The target is a bacterial DUF433 domain-containing protein: METTLLNRITNNPAILTGKPVIRGMRISVEQILKMLARGISHEDILEEFPLLEDDDIKACLVYAANMISHDVERA

The starting binder is an antibody Fv: VH: QVQLVQSGAEVKKPGASVKVSCKAFGYLFLAYVIHWVRQAPGQGLEWVGWIDPIDGVTNYAQKFQGRVTMTRDTSISTAYMELSRLRSDDTAVYYCARSLNPGSPLDIWGQGTMVTVSS VL: DIQMTQSPSSVSASVGDRVTIACRASESIGDDLNWYQQRPGKAPQLLIYAADNLESGVPSRFSGSGSGTDFTLTINSLQPEDFATYYCQQSYNYRSTFGGGTKLEIK

The two are predicted to dock like this:
């Protein structure tokens, strides 16, 4: 599940200067996380962006969790 | 329908400030960045800056740094641009426009707000 | 900042003609080049995004091409409604810039 979800997150220098994005779209992990932090529901995000799937939103959360885990391991 | 509706025309004297509003309709306001672009009479388009309504983070063109302030009120889906210490060459139509993120195209534009700065 | 140079600054053409407008970036911007149409007294409208993708509702007589630094907008078989000013815009970095515009006038 986690590895499959993470495959949804891509980096391409030609897209948003290499920021993590969802499946090559010009929608960044950062944007999704910020919307969730403001209390925007999964349903509202999916309605606004019909090409997204619920697993894309989950992938953004897993990506963020992995970033935190790597920082702790470094310390 | 998706649209951006701007406040009405303004006439100001040199040295004053102007604040233009841009109200969003028909889309999730927090999901898109708002840019401001101006056009002096008979001239081309000039990017002023953008604001991300989620967190209020801004980026301003160097020319306007120190004179422009962009804000938003998320409760009424409205973005604002304030330009201070006005001078005659600030006379222009000021547009707001949205993009999915700072690197995306400007797909919806407001109708424009004429700001005239004259003695 | 990335400078965008448009040419020509104006062009006269007749209905039915083919017109090509060029846009050059001062450094590589990949495919992050957008085209806008502005009719007199109106706000600009998005025509083409990411160099060659037509925005929804834009007629197929419009096309875009290029990558890196050199881009073109082509209008095949001009119609009366196409007489307007056209702007390119780079969206590559957080600090967007526009070309100087190309005014398309009726001959």
């Amino acid at each position: 599940m986690e590895t499959t979800l993470l495959n949804r997150i891509t980096n391409n220098p030609a897209i948003l200067t290499g920021k993590p994005v969802i499946r090559g779209m010009r929608i960044s992990v950062e944007q999704i996380l910020k919307m969730l932090a403001r209390g925007i529901s999964h349903e509202d995000i999916l309605e606004e962006f019909p090409l997204l799937e619920d697993d894309d939103i989950k992938a953004c959360l897993v990506y963020a969790a992995n970033m935190i885990s790597h920082d702790v391991e470094r310390a | 329908q998706v649209q951006l509706v701007q406040s009405g025309a303004e006439v100001k004297k040199p040295g004053a400030s102007v604040k233009v509003s841009c109200k969003a309709f028909g889309y999730l306001f927090l999901a898109y960045v708002i840019h401001w672009v101006r056009q002096a009479p008979g001239q081309g388009l000039e990017w002023v800056g953008w604001i991300d309504p989620i967190d209020g983070v801004t980026n301003y063109a160097q020319k306007f740094q120190g004179r422009v302030t962009m804000t938003r009120d998320t409760s009424i889906s409205t973005a604002y641009m304030e330009l201070s210490r006005l001078r005659s060459d600030d006379t222009a139509v000021y547009y707001c426009a949205r993009s999915l993120n700072p690197g995306s195209p400007l797909d919806i534009w407001g109708q424009g707000t004429m700001v005239t700065v004259s003695s | 900042d990335i400078q965008m140079t448009q040419s020509p600054s104006s062009v006269s053409a007749s209905v039915g003609d083919r017109v090509t407008i060029a846009c050059r970036a001062s450094e590589s911007i990949g495919d992050d080049l957008n085209w806008y149409q502005q009719r007199p007294g109106k706000a600009p409208q998005l025509l083409i995004y990411a160099a060659d993708n037509l925005e929804s509702g834009v007629p197929s007589r419009f096309s875009g091409s290029g990558s890196g630094t050199d881009f073109t907008l082509t209008i095949n078989s001009l119609q009366p409604e196409d007489f307007a000013t056209y702007y390119c815009q780079q969206s590559y970095n957080y600090r967007s810039t526009f070309g100087g515009g190309t005014k398309l006038e009726i001959k």

The site combines helical target residues (Gln31, Lys34, Met35, Arg38, Glu48) with loop residues (Leu16, Lys19, Arg26, Ile27, Ile40, Phe49), placing charges beside hydrophobic patches. Numbering is sequential along each chain, and residues without a heavy-chain or light-chain label belong to the target. All structures and outcomes are computed predictions, not measurements. Each variant is built on and compared with the incumbent, the best design so far.

The first variant combines heavy-chain Y32S and I54Y. The original tyrosine hydrogen-bonds to Glu48 and rests against Phe49, while the isoleucine lies across Lys34, Met35 and Arg38. The variant ranks far lower, and no reliable binding mode emerges. Lost aromatic packing or crowding at the helix could be responsible.

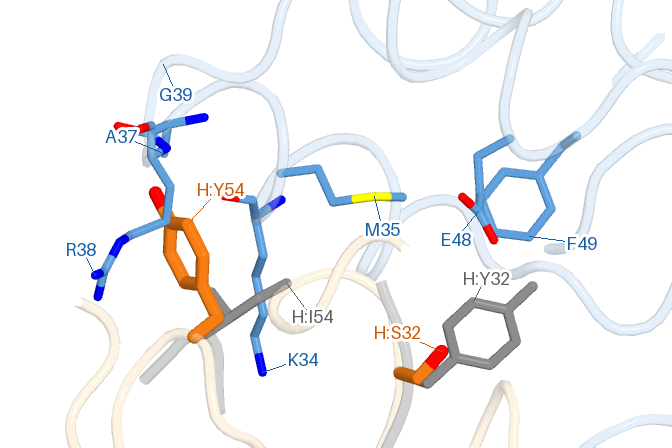
Heavy-chain Y32S and I54Y overlaid on the incumbent's pose near target Lys34, Arg38, Glu48 and Phe49, with old side chains gray, new ones orange and target residues blue. Each close-up shows one of several predicted models, with close polar atoms joined by dashes; the discussion ignores those that don't recur across predictions.

Heavy-chain D52Q and D55Q neutralize two aspartates that form salt bridges with Lys34. The pair is predicted to destabilize the complex. The binder's placement becomes uncertain, but the lysine plausibly needs an acidic partner.

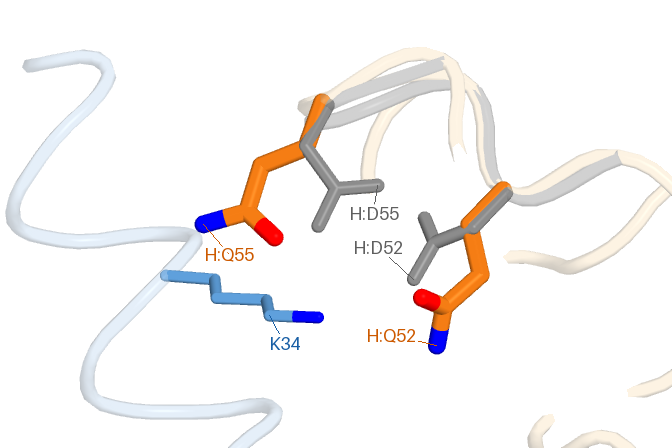
Heavy-chain D52Q and D55Q overlaid on the incumbent's pose beside target Lys34.

Heavy-chain L100F enlarges a leucine touching Ile27 and Phe49, and light-chain D32Y replaces an aspartate paired with Arg26. This variant underperforms in silico. Without a dependable structure, excess bulk and lost charge remain only candidate explanations.

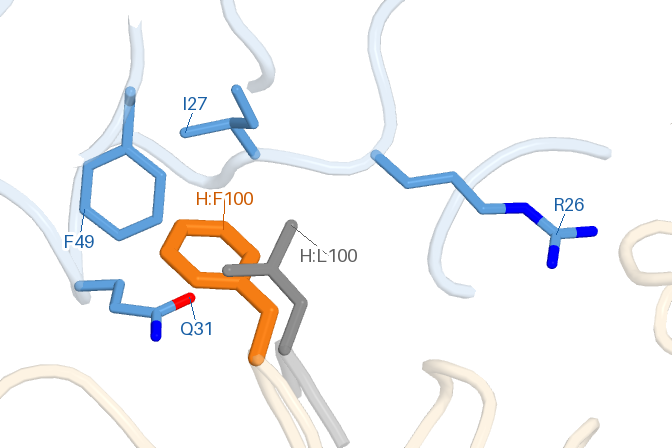
Heavy-chain L100F near target Ile27, Gln31 and Phe49.

Heavy-chain L100V shortens the same leucine, while light-chain G30Y adds a ring where glycine makes no lasting contact. The modelled interface improves greatly, and both edits are carried forward. Valine retains Phe49 and a backbone hydrogen bond to Gln31, and the tyrosine reaches Ala14. The added loop contact may help, although neither edit is tested alone.

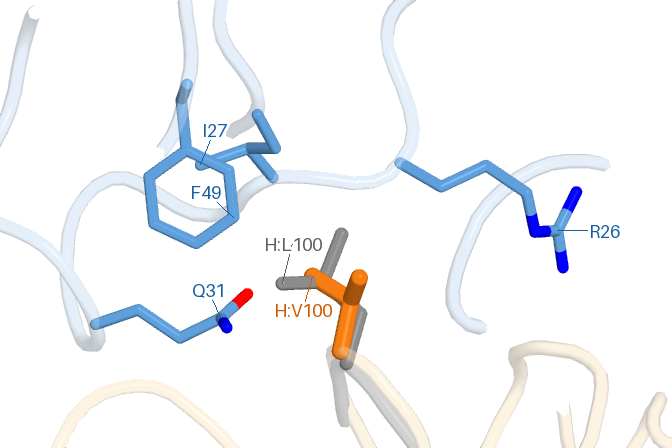
Heavy-chain L100V near target Ile27, Gln31 and Phe49.

Heavy-chain I54E puts a charge in place of the isoleucine on the helix, and heavy-chain S104T enlarges a serine that grazes Arg26. The result is expected to be a much weaker binder. Glutamate forms a salt bridge with Arg38 and threonine leans on Arg26, but the Met35 contact disappears, as does a backbone hydrogen bond from heavy-chain Gly103 to Arg26. An ion pair may be poor compensation for hydrophobic packing.

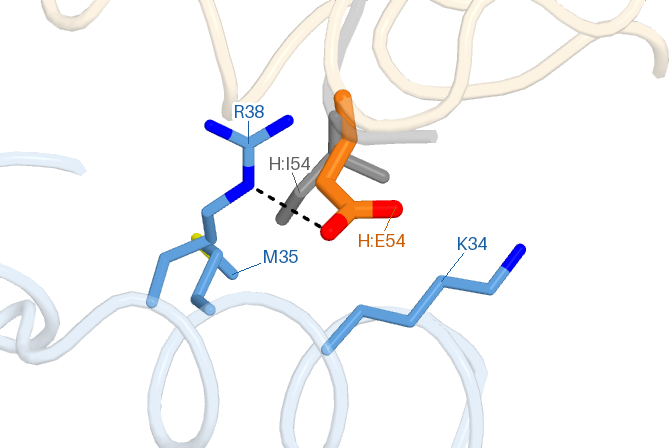
Heavy-chain I54E beside target Lys34, Met35 and Arg38.

Next come heavy-chain Y27H and N101F. The tyrosine only brushes Glu48, whereas the asparagine touches Leu16 and hydrogen-bonds to Gln31 and the Arg26 backbone. The modelled interface deteriorates sharply. Histidine stays peripheral, and phenylalanine meets Leu16 and Ser28 but cannot supply the amide's hydrogen bonds, probably the greater cost.

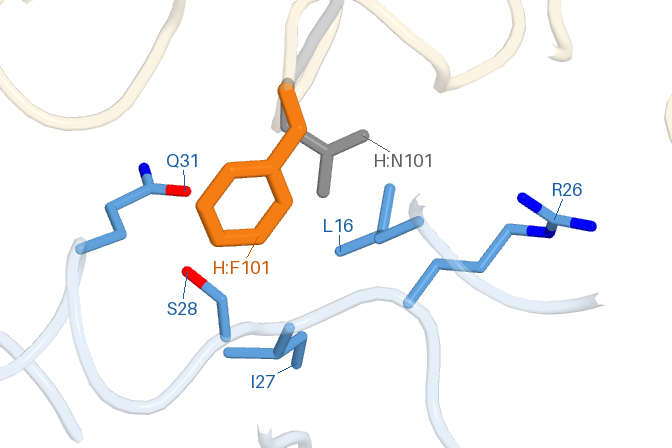
Heavy-chain N101F among target Leu16, Arg26, Ser28 and Gln31.

Heavy-chain Y27R and Y32R turn both tyrosines near Glu48 into arginines. This is predicted to destabilize the complex severely. Both form salt bridges with Glu48, yet heavy-chain position 32 no longer touches Phe49, suggesting that a ring serves better there than a complementary charge.

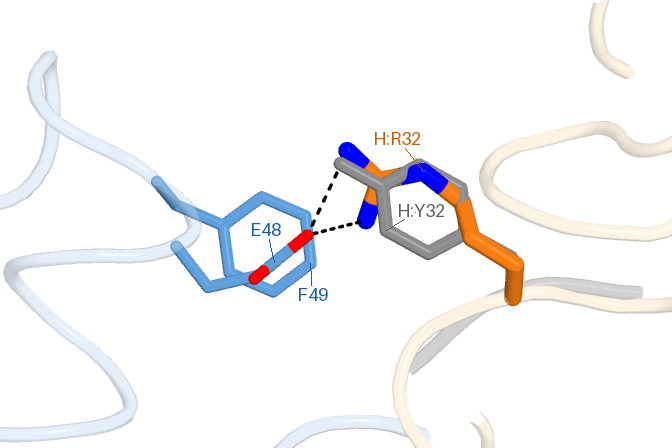
Heavy-chain Y32R beside target Glu48 and Phe49.

Heavy-chain N101S, on its own, shortens the asparagine linking Arg26 and Gln31. It ranks lower. Serine still touches Leu16 but loses those hydrogen bonds, so the position appears to need the amide's reach as well as its polarity.

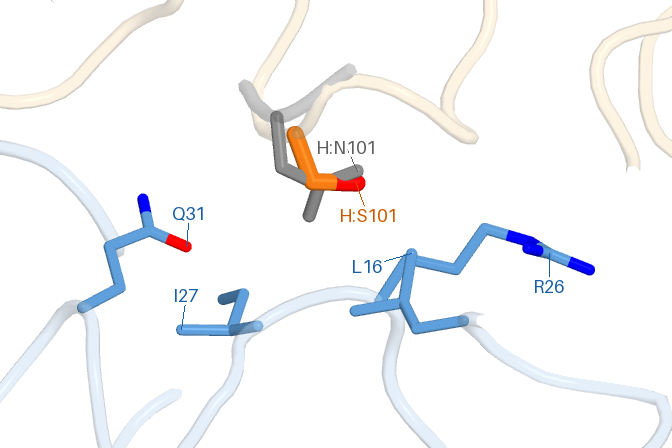
Heavy-chain N101S among target Leu16, Arg26 and Gln31.

Heavy-chain Y27R and S104Y alter residues in glancing contact with Glu48 and Arg26, respectively. The combination underperforms badly in silico. Arginine pairs with Asp44 and Glu47, and tyrosine lies against Arg26 and bonds to its backbone. Meanwhile heavy-chain Leu28, Leu30 and Ala31 each lose a contact, so the new interactions may come at the price of shifting their loop.

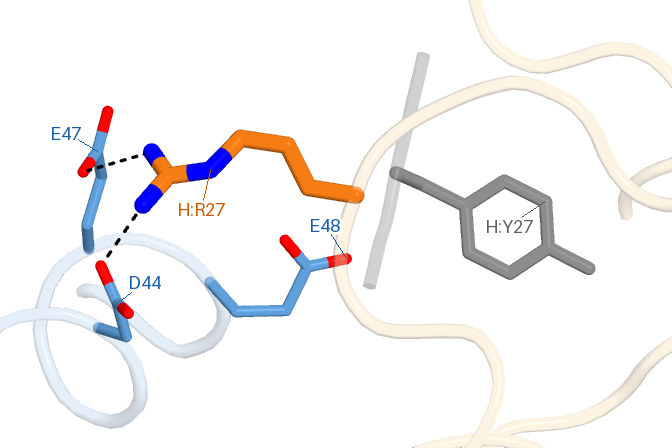
Heavy-chain Y27R near target Asp44, Glu47 and Glu48.

Heavy-chain Y27R, again at the edge of Glu48, now accompanies light-chain D32T, which removes an acid paired with Arg26. A weaker binder is expected. Arginine engages Glu48 and the Glu47 backbone, while threonine scarcely reaches Ala14 or Arg26. Loosening the hold on Arg26 may outweigh the gains.

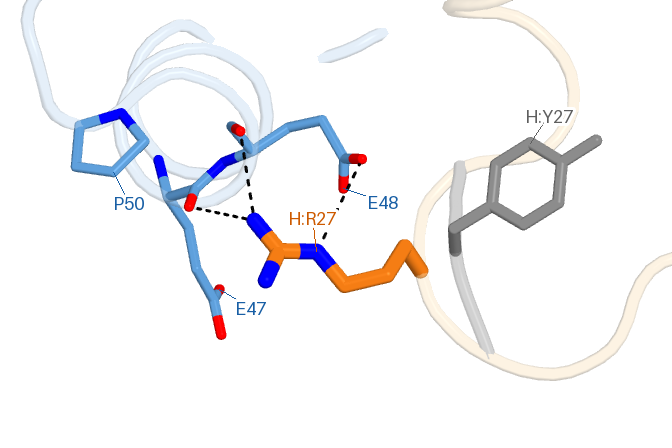
Heavy-chain Y27R near target Glu47, Glu48 and Pro50.

Heavy-chain I54D and D55Y replace the isoleucine against Met35 and an aspartate paired with Lys34. The variant ranks far lower and cannot be placed on the target with confidence. Giving up both a hydrophobic contact and an established salt bridge is a likely cause.

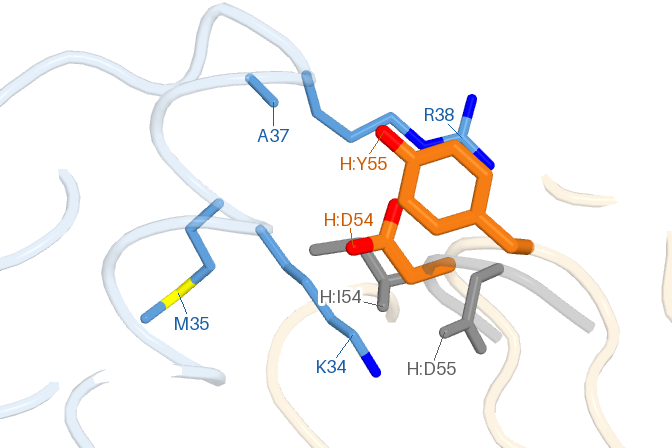
Heavy-chain I54D and D55Y beside target Lys34, Met35 and Arg38.

Heavy-chain V100P changes the valine contacting Gln31 and Phe49, and heavy-chain S104D acidifies the serine near Arg26. The modelled interface deteriorates markedly. Aspartate gains a salt bridge to Arg26, but proline only skims the valine's partners. Lacking an amide hydrogen and restricting the backbone, proline probably cannot sustain the bond to Gln31.

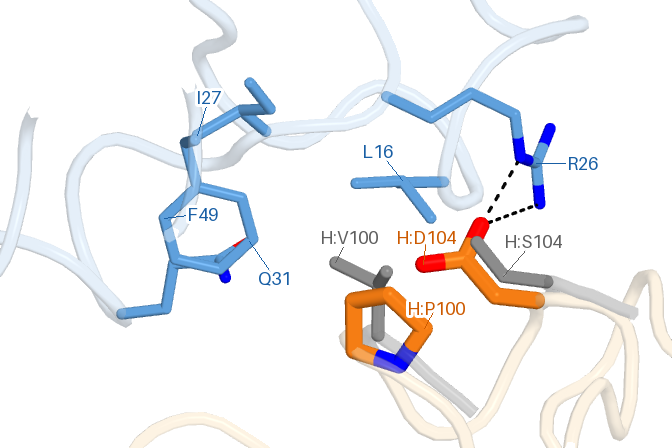
Heavy-chain V100P and S104D near target Arg26, Gln31 and Phe49.

Heavy-chain G103Q gives a side chain to a glycine whose backbone bonds to Arg26. It outperforms the incumbent in silico by a wide margin and is kept. Glutamine preserves that bond, covers Leu16 and hydrogen-bonds to Thr17 and Lys19, while light-chain Tyr92 settles against Thr17. It seems to fill unused space, more than offsetting a lost contact between heavy-chain Val100 and target Phe49.

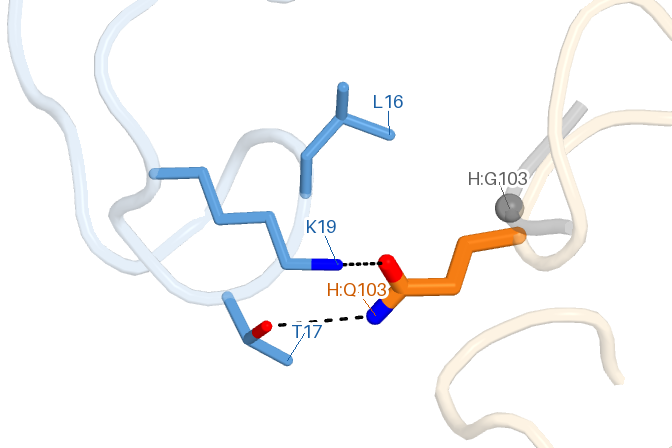
Heavy-chain G103Q beside target Leu16, Thr17 and Lys19.

Heavy-chain S104T is now paired with light-chain D32N. The serine lightly touches Leu16 and Arg26, and the aspartate forms a salt bridge with Arg26. Together they are predicted to stabilize the complex, and both join the incumbent. Threonine packs against Arg26, while asparagine hydrogen-bonds to it and to the Ala14 backbone. Heavy-chain Gln103 gives up its bond to Arg26, but light-chain Asp31 takes over the salt bridge, which may make the lost charge affordable. The threonine's presence here also points to heavy-chain I54E as the likelier liability earlier.

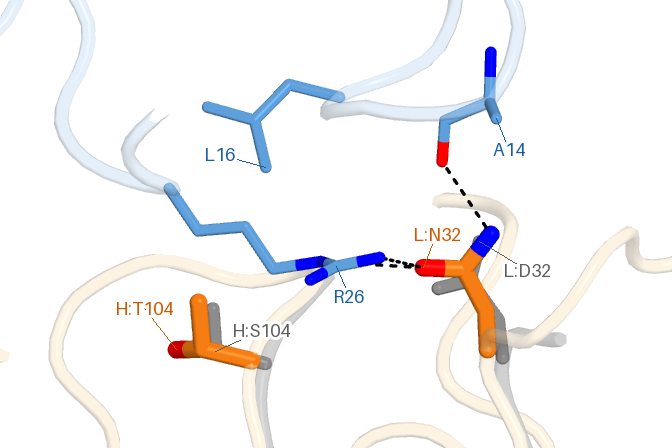
Light-chain D32N and heavy-chain S104T around target Ala14, Leu16 and Arg26.

Heavy-chain N101S and T104G trim the asparagine bonded to Arg26 and Gln31 and the threonine resting on Arg26. The expected result is a far weaker binder. Serine makes only faint contacts and glycine none that persist, presumably leaving Arg26 poorly supported.

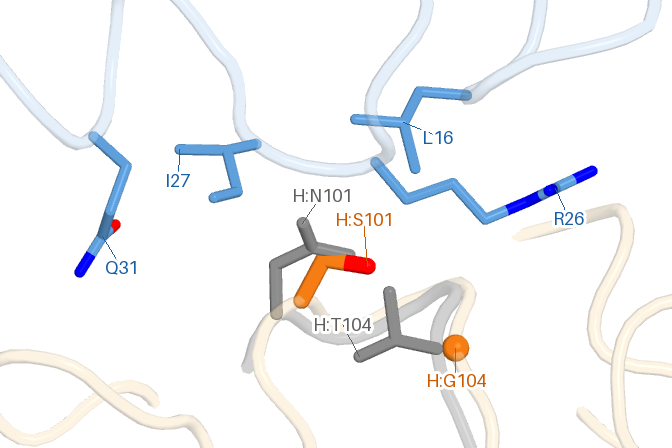
Heavy-chain N101S and T104G near target Leu16, Arg26 and Gln31.

Heavy-chain Y27N and Q103W replace the tyrosine bordering Glu48 and the glutamine contacting Leu16 and Thr17. This variant ranks lower. Asparagine remains marginal, and tryptophan lies against Leu16 and Lys19 without bonding to Thr17. Light-chain Tyr94 also loses its hydrogen bond to Lys19, suggesting that bulk does not replace polar contacts here.

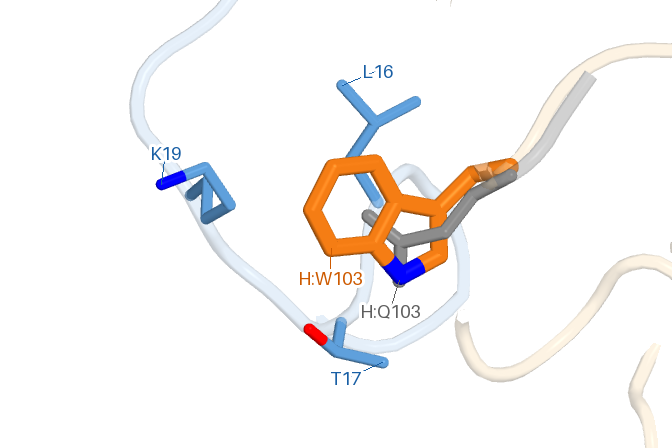
Heavy-chain Q103W beside target Leu16, Thr17 and Lys19.

Heavy-chain A31R and D55N change an alanine against Phe49 and the aspartate paired with Lys34. The design underperforms heavily in silico, with no trustworthy binding geometry. Arginine may be too large for that hydrophobic spot, and the missing acid may also matter.

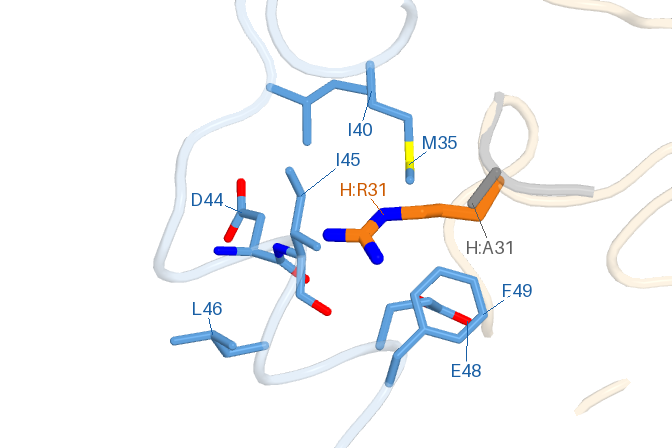
Heavy-chain A31R overlaid on the incumbent's pose near target Met35, Ile40 and Phe49.

Light-chain Y30F removes the hydroxyl from a ring touching Pro13 and Ala14, and light-chain N32Q lengthens the amide linking Ala14 and Arg26. The modelled interface deteriorates. Phenylalanine keeps the packing, while glutamine holds Arg26 but misses the Ala14 backbone. Side-chain length is a plausible reason, though a role for the hydroxyl is not excluded.

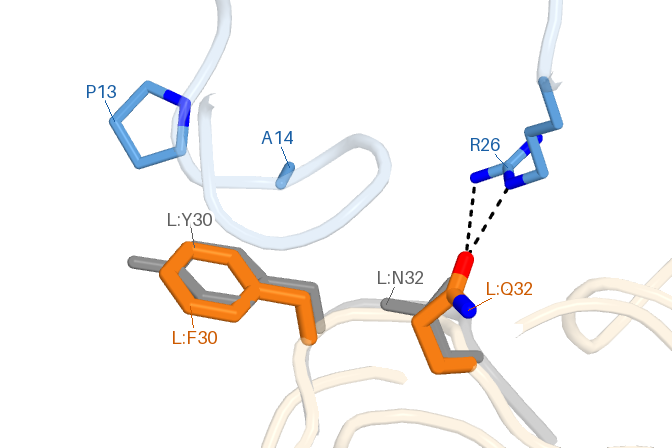
Light-chain Y30F and N32Q near target Pro13, Ala14 and Arg26.

The best design overall ranks far above the start and carries heavy-chain L100V, G103Q and S104T with light-chain G30Y and D32N: VH: QVQLVQSGAEVKKPGASVKVSCKAFGYLFLAYVIHWVRQAPGQGLEWVGWIDPIDGVTNYAQKFQGRVTMTRDTSISTAYMELSRLRSDDTAVYYCARSVNPQTPLDIWGQGTMVTVSS VL: DIQMTQSPSSVSASVGDRVTIACRASESIYDNLNWYQQRPGKAPQLLIYAADNLESGVPSRFSGSGSGTDFTLTINSLQPEDFATYYCQQSYNYRSTFGGGTKLEIK

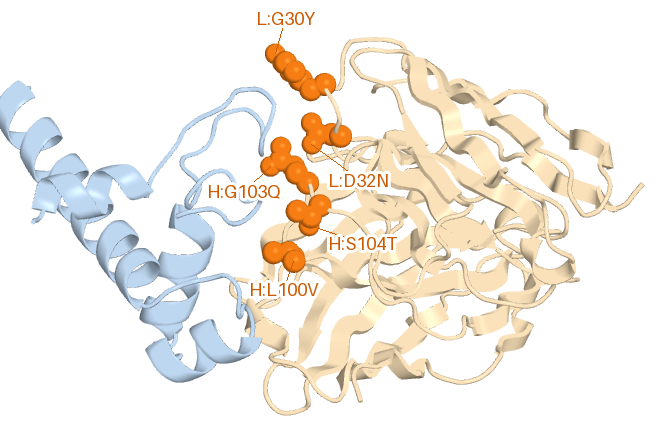
The final complex, with the target pale blue, the binder pale orange and side chains that differ from the start as orange spheres.

Around this target's helices, the predictions favor hydrophobic packing with an acid alongside. Heavy-chain Leu28, Leu30, Ala31 and Tyr32 cover the patch around target Ile40 and Phe49, heavy-chain Ile54 lies on Met35, and heavy-chain Asp55 pairs with Lys34.

Toward the target's loops, they favor a compact valine at heavy-chain 100, threonine at heavy-chain 104, tyrosine at light-chain 30 and an acid within reach of Arg26. They also favor amides of matched length: asparagine at heavy-chain 101 and light-chain 32, and glutamine at heavy-chain 103. The two heavy-chain amides have the clearest support, since single edits test them, while the other preferences rest on paired edits or modelled contacts.

The predictions disfavor trading hydrophobic packing for new salt bridges, leaving Lys34 without an acid, placing proline at heavy-chain 100, and replacing well-placed amides with large aromatic rings.